# Editing a minibinder against the ribonuclease P protein

The target, the protein component of ribonuclease P from Actinomycetes: MLPAGNRLRRSQDFTLAVRRGRRAGRPLLVVYLYPGPAAEPSAPGHAARCDRSDSHPHAVENRELPPRAGFVVSKAIGGAVVRNRVKRRLRHLVRECLDQLPRGSLLVVRALPAAANASYQELAADLDAALRRLLSPKRQGRSA

The starting design, a 64-residue minibinder: QNEKEEFIKLFKRVSEKMKKGEDPEKEFKDNDFEFIGAPDPRTALLFLYIILKDLGVYSFFYFQ

Backbone model:
């Protein structure tokens, strides 16, 4: 059990992350935002106490981590010139939104085929619209 | 196109390197992926898992 610190139930960890995330589909891209686990800060140097780390739930990520993001631009979008242009635009846009994201979260962006012919402004508008949806409270209520 | 199969193979290669304690960063070179922020190997696997599930490839994922 105690191979120390990395007791992972990898399949279960990924399943929980996907279930706790939210998806927003837009015409040019699909965006997922996973808030990270509901975790407490835990390992502030506890790696130095490898004998006595049984009080730490190592199965959860620390919410104090910076937000992380990634994107996919598949070969289905087009040739290398087109894909590199979409990658460059997404790289810039995703970097610009990192500080809007909750700590510990993971943003995943998948470009759709229509992104091949989109302007930078159209990509930005779709990403922004997706983020507004994903970052708003789920149970807003209808009391105006 | 065989995107699903390419990403499944990538997931397996990254998983195998992590089991060996190797750095899987080279597996992402010249791929369709790009990470921004502070990526680590486990986050990279989670990222791939999310993409594969979106593509409908959830049932192939067993932990190793």
């Amino acid at each position: 059990m105690l191979p120390a610190g990395n007791r992972l139930r990898r399949s279960q960890d990924f399943t929980l992350a996907v279930r706790r995330g939210r998806r927003a589909g837009r015409p040019l891209l699909v965006v997922y935002l996973y808030p990270g686990p509901a975790a407490e800060p835990s390992a502030p140097g506890h790696a130095a106490r490898c004998d006595r780390s049984d009080s730490h739930p190592h199965a959860v990520e620390n919410r104090e981590l910076p937000p992380r993001a990634g994107f996919v631009v598949s070969k289905a979008i087009g040739g290398a010139v087109v894909r590199n242009r979409v990658k460059r635009r997404l790289r810039h846009l995703v970097r610009e939104c990192l500080d809007q994201l909750p700590r510990g979260s993971l943003l995943v962006v998948r470009a759709l085929p229509a992104a091949a012919n989109a302007s930078y402004q159209e990509l930005a508008a779709d990403l922004d619209a997706a983020l507004r949806r994903l970052l708003s409270p789920k149970r807003q209520g209808r009391s105006a | 196109q065989n995107e699903k199969e390419e990403f499944i193979k990538l997931f397996k290669r990254v998983s195998e390197k992590m089991k060996k304690g190797e750095d899987p960063e080279k597996e992402f070179k010249d791929n369709d992926f790009e990470f921004i922020g502070a990526p680590d190997p486990r986050t990279a696997l989670l990222f791939l898992y999310i993409i594969l599930k979106d593509l409908g490839v959830y049932s192939f994922f067993y932990f190793q």

The site spanned the target's β-sheet and the helices beside it. Binder residues 32 to 36 ran along the sheet's edge, making backbone hydrogen bonds to target Ala69, Phe71 and Val73. The binder's third helix lay across a largely hydrophobic target surface formed by Phe14, Ala17, Val18, Tyr32, Leu106 and Val108, with target Arg23, Arg68 and Arg110 around it.

All structures and binding outcomes here were predicted in silico, with designs judged by a model's score for the interface, and none was measured. Each variant was built from and compared with the best design so far, called the reference, which at first was the starting design.

## 1. F11M, I51V and L55K

The variant carrying F11M, I51V and L55K came out far behind in the prediction. In the reference, binder Phe11 had rested on target Phe14, and binder Ile51 on target Val72, Val108 and Arg110. The variant could not be placed reliably. Trimming hydrophobic side chains may have hurt, as may putting a lysine near the like-charged target Arg110.

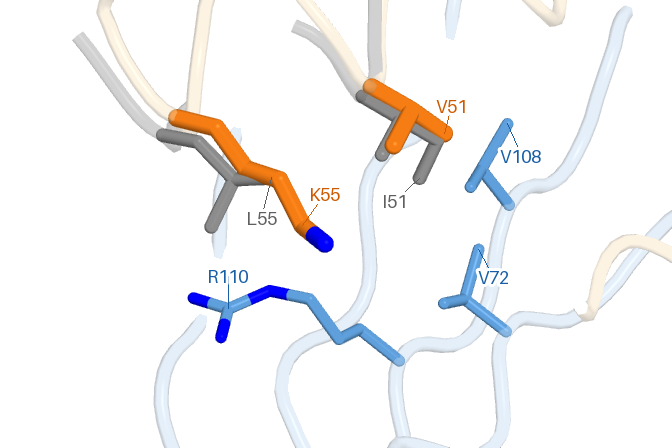
I51V and L55K near target Val72, Val108 and Arg110, with old side chains gray, new ones orange and target residues blue. Only one of the repeated predictions is pictured each time, with dashes for its possible hydrogen bonds; the description keeps to bonds found in a majority of the models.

## 2. Q1E, E6D and F47D

With Q1E, E6D and F47D, predicted affinity was much lower. Binder Gln1 and Glu6 had made little or no contact, whereas Phe47, on the third helix, had covered target Gly70, Leu106 and Val108. No trustworthy complex emerged. F47D was the likeliest cause, since burying a carboxylate strips away its water and a hydrophobic surface offers nothing in return.

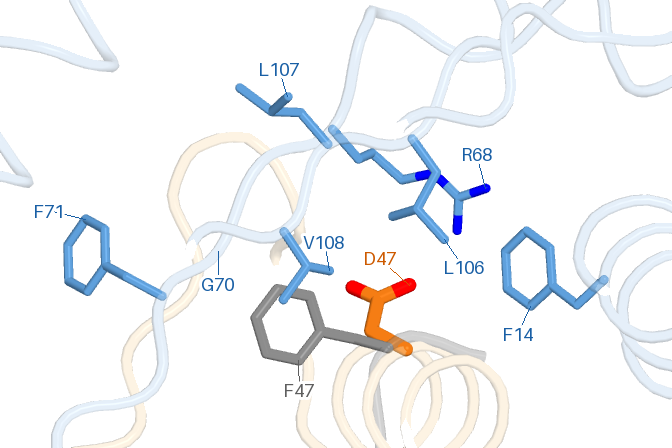
F47D with target residues including Gly70, Leu106 and Val108.

## 3. L46Y

L46Y alone finished about level with the reference in silico and was not kept. Like the leucine, the tyrosine on the third helix lay against target Phe14 and Ala17, so the larger ring found no new partner. Elsewhere, binder Phe11, Ile36 and Asp40 lost their respective interactions with target Phe14, Val94 and Arg68, at no evident net cost.

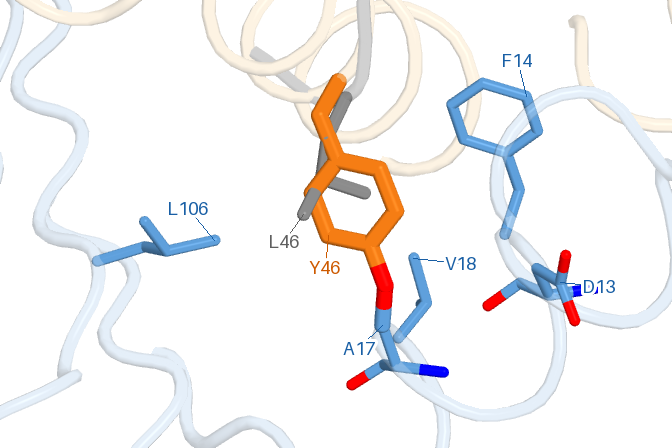
L46Y beside target Asp13, Phe14, Ala17, Val18 and Leu106.

## 4. E34D, R42S and F47M

Together, E34D, R42S and F47M underperformed in silico. Glu34, on the binder's strand, had paired with the backbone of target Phe71 and formed a salt bridge with target Arg91, while binder Arg42 had no steady partner. The shorter aspartate may have reached that arginine poorly, and Met47 may have fitted the sheet differently, but the variant's placement was too uncertain to tell.

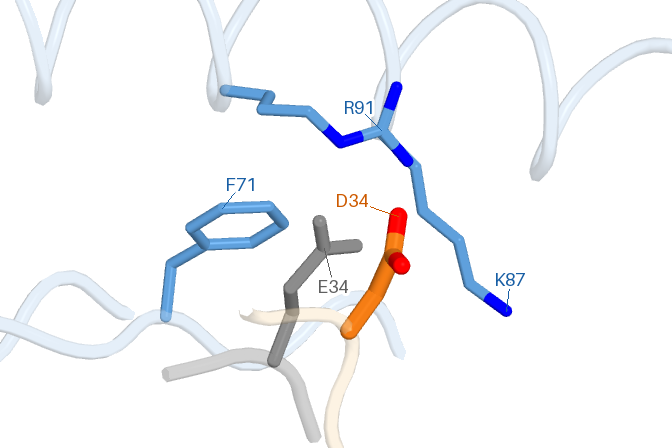
E34D overlaid on the reference pose, with target Phe71, Lys87 and Arg91.

## 5. E3Y, K19N and E34G

The combination of E3Y, K19N and E34G was inferior by the score. Binder Glu3, on the first helix, had hydrogen-bonded to target Ser74, whereas binder Lys19 had made no lasting contact. Glycine at binder position 34 removed the charge facing target Arg91 and probably loosened the strand. Without a dependable structure, the loss could not be assigned to one edit.

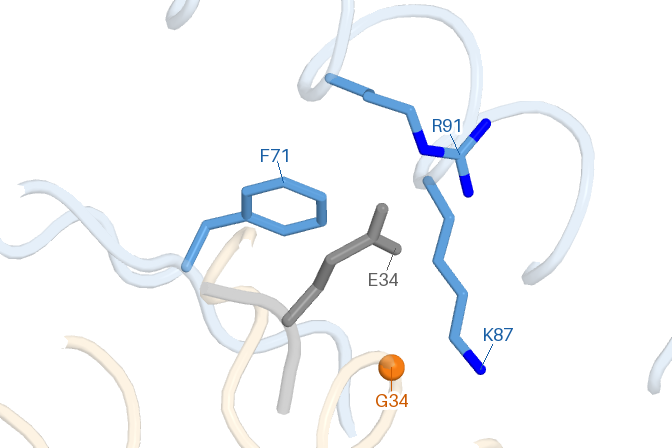
E34G laid onto the reference pose, near target Phe71, Lys87 and Arg91.

## 6. F7M, F35I and L45A

Predicted affinity was lower after F7M, F35I and L45A. Binder Phe7 had pressed on target Val72 and binder Phe35 on target Gly70, but their replacements only grazed those residues. Binder Ala45 still met target Phe14. The lost rings offered a plausible explanation: a glycine in a sheet leaves an exposed patch that an aromatic ring can cover well.

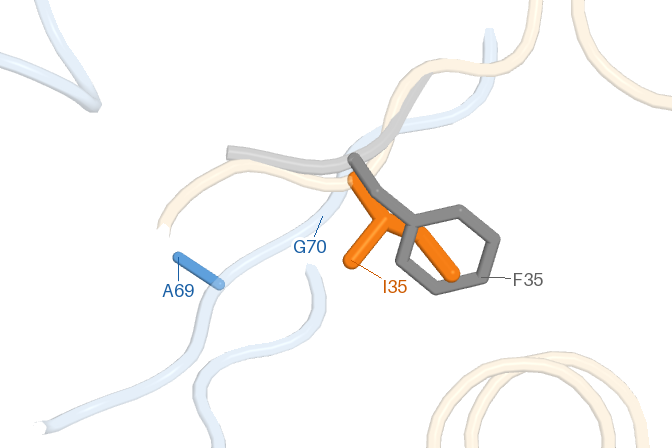
F35I next to target Ala69 and Gly70.

## 7. D32M, F47W and Y58F

D32M, F47W and Y58F left the design far behind in the prediction. Binder Asp32, in the loop before the strand, had shared a backbone hydrogen bond with target Val73, while binder Tyr58 had no consistent contact. The model found no convincing arrangement. Tryptophan may have been too bulky over target Gly70, Leu106 and Val108, though the loop edit could also have contributed.

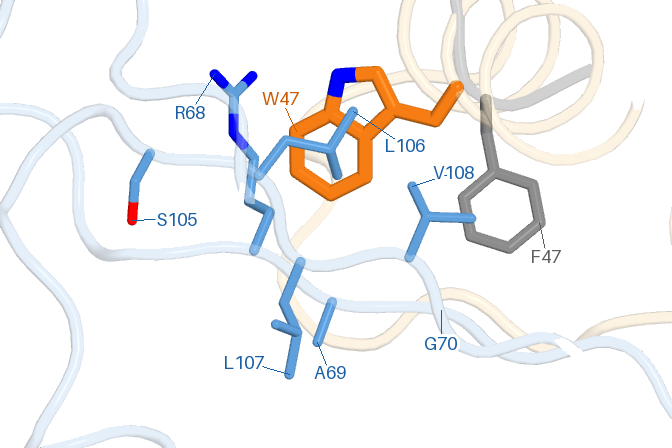
F47W superimposed on the reference pose, with target residues including Gly70, Leu106 and Val108.

## 8. E6L, L46A and D54P

The variant with E6L, L46A and D54P underperformed heavily in silico. Binder Asp54 had formed salt bridges with target Arg23 and Arg110 and a hydrogen bond with target Tyr32. Proline cannot supply these and tends to break helices, while alanine at binder position 46 offered less surface to target Phe14 and Ala17. Both explanations remained inferences, since the binding mode was unresolved.

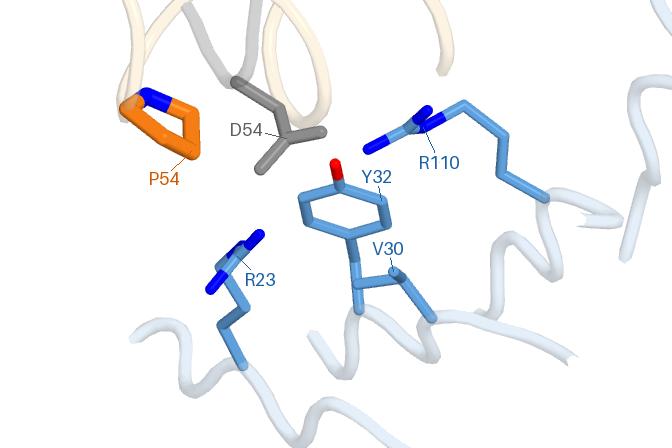
D54P among target Arg23, Val30, Tyr32 and Arg110.

## 9. D32M

On its own, D32M lowered predicted affinity. The aspartate had leaned on target Val73 and bonded to its backbone, and the variant had no reliable placement. Methionine has the same backbone groups, so lost charge, added bulk or a changed loop shape may have been responsible. The larger drop in variant 7 suggested that its other edits had added harm.

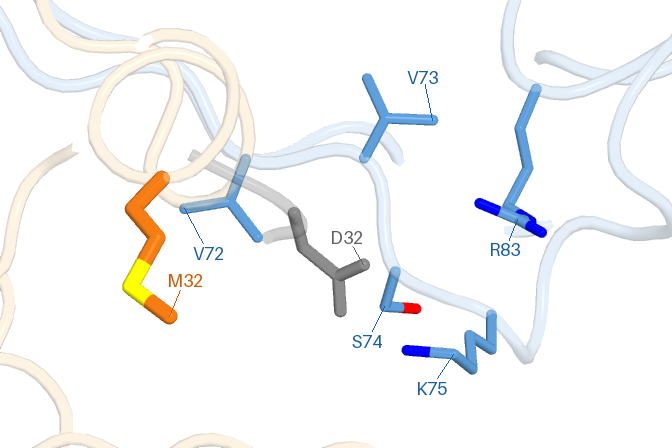
D32M on the reference pose, with target Val72, Val73, Ser74, Lys75 and Arg83.

## 10. F7W, Y49I and L55H

By the score, the variant bearing F7W, Y49I and L55H was far inferior. Binder Phe7 had sat on target Val72, binder Tyr49 had spanned target Phe14 and Val18, and binder Leu55 had just brushed target Arg110. Tryptophan may have crowded its site while isoleucine covered less of the target helix, but no credible complex was available to check this.

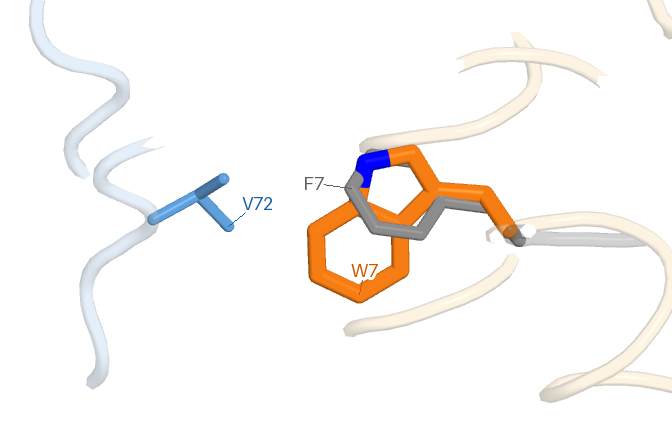
F7W overlaid on the reference pose beside target Val72.

## 11. K20R, L46F and F61Y

The variant carrying K20R, L46F and F61Y outperformed the reference in silico and replaced it. Binder Phe46 kept the leucine's contacts with target Phe14 and Ala17 and also reached target Val18 and Leu106. Binder Arg42 now touched target Phe14 too.

Binder positions 20 and 61 made no steady contact before or after, so L46F was the probable contributor, although it was not isolated. Tyrosine had brought no gain at this position, perhaps because its hydroxyl suited the nonpolar pocket poorly.

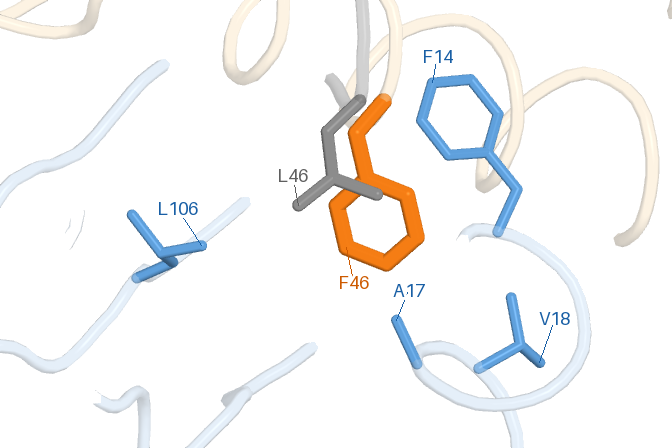
L46F with target Phe14, Ala17, Val18 and Leu106.

## 12. D40S

Predicted affinity was higher with D40S, and the edit was carried forward. Binder Asp40, in the loop before the third helix, had formed a salt bridge with target Arg68 in the starting design but scarcely reached it in the current reference. Serine made no persistent target contact, so the contacts did not explain the gain.

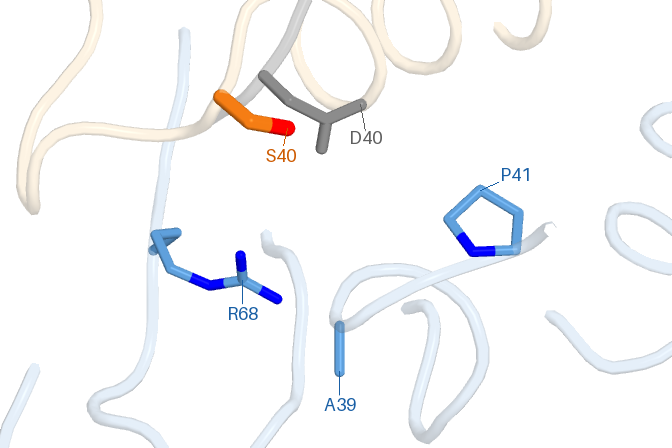
D40S with target Ala39, Pro41 and Arg68.

## 13. D32G, P39V and F47A

Together, D32G, P39V and F47A came out ahead in the prediction, giving a new reference. Binder Gly32 kept the backbone bond to target Val73 but gave up the salt bridges that Asp32 had by then formed with target Arg83 and Lys87. Binder Val39 settled against target Arg68, which the proline had only skimmed.

Binder Ala47 retained target Val108 and lost Gly70. Meanwhile, binder Ile51 gained contact with target Tyr32 and Arg110, and binder Phe7 with target Ser74. A small nonpolar residue at position 47 may have let the helix seat differently, but no edit could be credited alone.

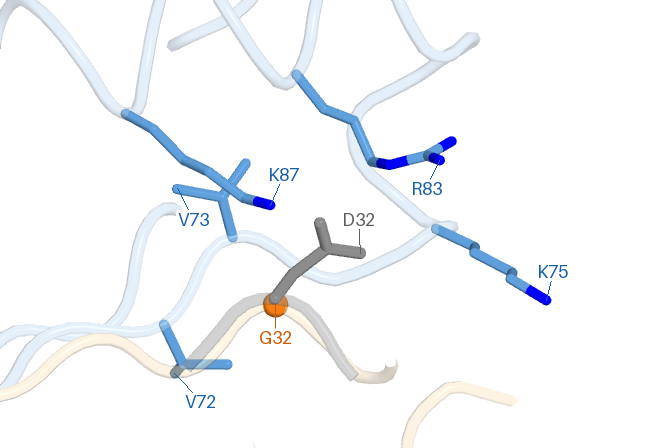
D32G near target Val72, Val73, Lys75, Arg83 and Lys87.

## 14. G32M, F33L and L45W

After G32M, F33L and L45W, predicted affinity was far lower. Binder Phe33 had rested on target Val72, and binder Leu45 on target Phe14. The model could not settle on a complex. Methionine at binder position 32 had already fared poorly alone, making it a suspect, although losing the strand's ring or crowding target Phe14 could also have mattered.

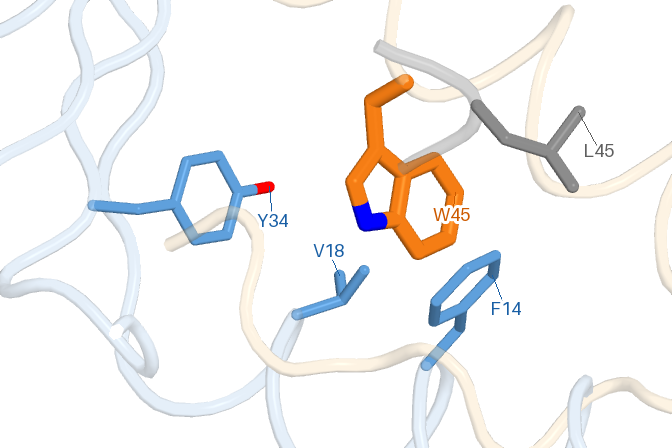
L45W laid onto the reference pose, with target Phe14, Val18 and Tyr34.

## 15. N31V, A38V and L55M

N31V, A38V and L55M roughly tied with the reference by the score and were not retained. Before and after, binder residue 31 only brushed target Val72, Val73 and Ser74, with similarly faint contact from binder residue 38 to target Arg68 and from 55 to target Arg110. These hydrophobic replacements at the rim apparently found little to grip.

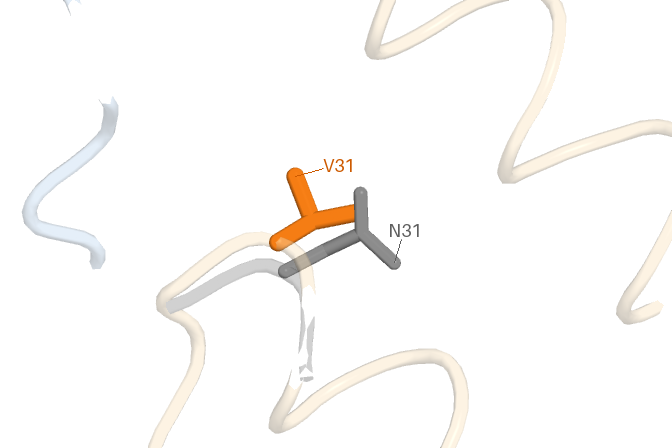
N31V, with no target residue close enough to be drawn.

## 16. F33Y, F46M and I51L

The combination of F33Y, F46M and I51L underperformed by a wide margin in silico. Binder Met46 held target Phe14 and Ala17 but lost the ring's reach to target Val18, Tyr34 and Leu106, and binder Ala47 came away from target Val108. Binder Tyr33 still met target Val72, which binder Leu51 added to the isoleucine's contacts. Poorer filling around position 46 was the most visible explanation, without clearing the other edits.

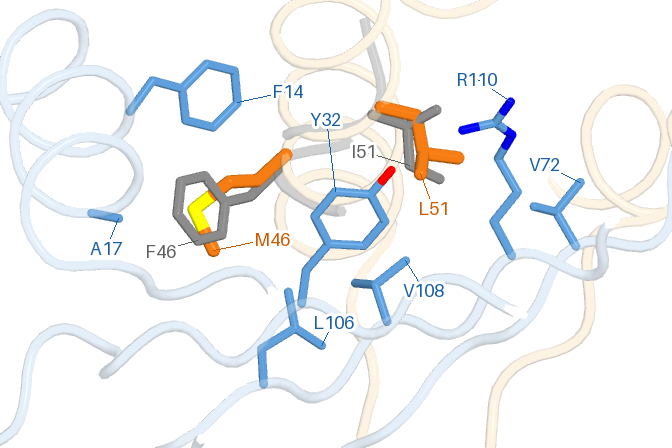
F46M and I51L with target Phe14, Ala17, Tyr32, Val72, Leu106, Val108 and Arg110.

## 17. E6K, F33Y and I50A

With E6K, F33Y and I50A, the design was far inferior by the score. Binder Ile50 had contacted target Tyr32 and Tyr34, but alanine reached only Tyr34. Salt bridges from binder Glu3 to target Arg110 and from binder Arg42 to target Asp13 also vanished. Binder Lys6 grazed target Lys75, as the glutamate had, now with like charge. Binder Tyr33 kept target Val72, yet its presence in successive large losses left its hydroxyl under suspicion.

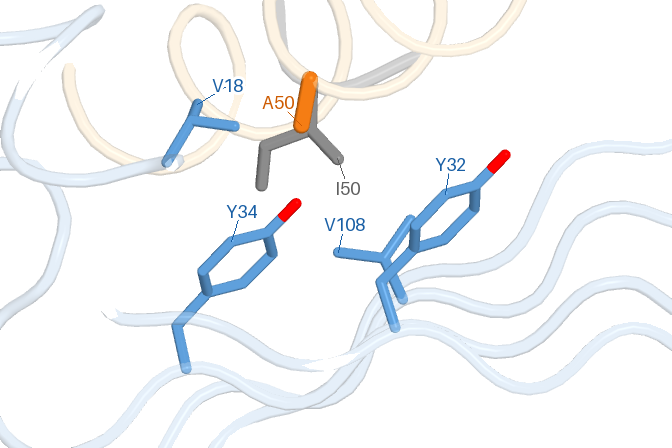
I50A beside target Val18, Tyr32, Tyr34 and Val108.

## The resulting design

The best design overall was variant 13: QNEKEEFIKLFKRVSEKMKRGEDPEKEFKDNGFEFIGAVSPRTALFALYIILKDLGVYSFYYFQ

It carried K20R, D32G, P39V, D40S, L46F, F47A and F61Y. Its predicted affinity was far higher than the starting design's, and its interface was modelled with confidence.

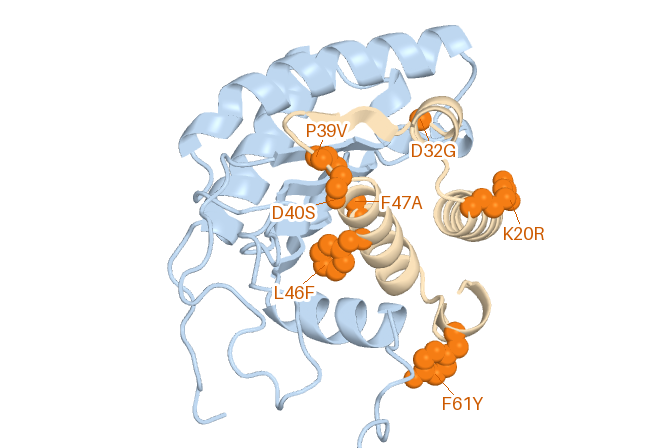
The whole final complex, with the target pale blue, the binder pale orange and side chains that differ from the start as orange spheres.

## What this target wants from a binder

The predictions favored a binder strand and adjoining loop paired with the backbone of target Ala69, Phe71 and Val73. Binder Phe33 and Phe35 covered target Val72 and Gly70, binder Glu34 met target Arg91, and binder Ile36 lay on target Val94 and Arg95. From the first helix, binder Glu3 and Phe7 added polar and aromatic contacts around target Ser74.

On the third helix, they favored hydrophobic side chains matched to the available room: phenylalanine at 46 between the target's helix and sheet, alanine at 47 (tested only alongside Gly32 and Val39), and isoleucines at 50 and 51 over target Tyr32. Binder Leu45 and Tyr49 covered target Phe14, and an acidic residue at 54 complemented target Arg23 and Arg110.

The clearest thing to avoid was methionine at binder position 32. Less certainly, because the edits came in groups, the predictions disfavored aspartate or tryptophan at 47, proline at 54, tyrosine at 33, shorter side chains at 34 and 50, and loss of the aromatic rings at 7, 35, 46 and 49.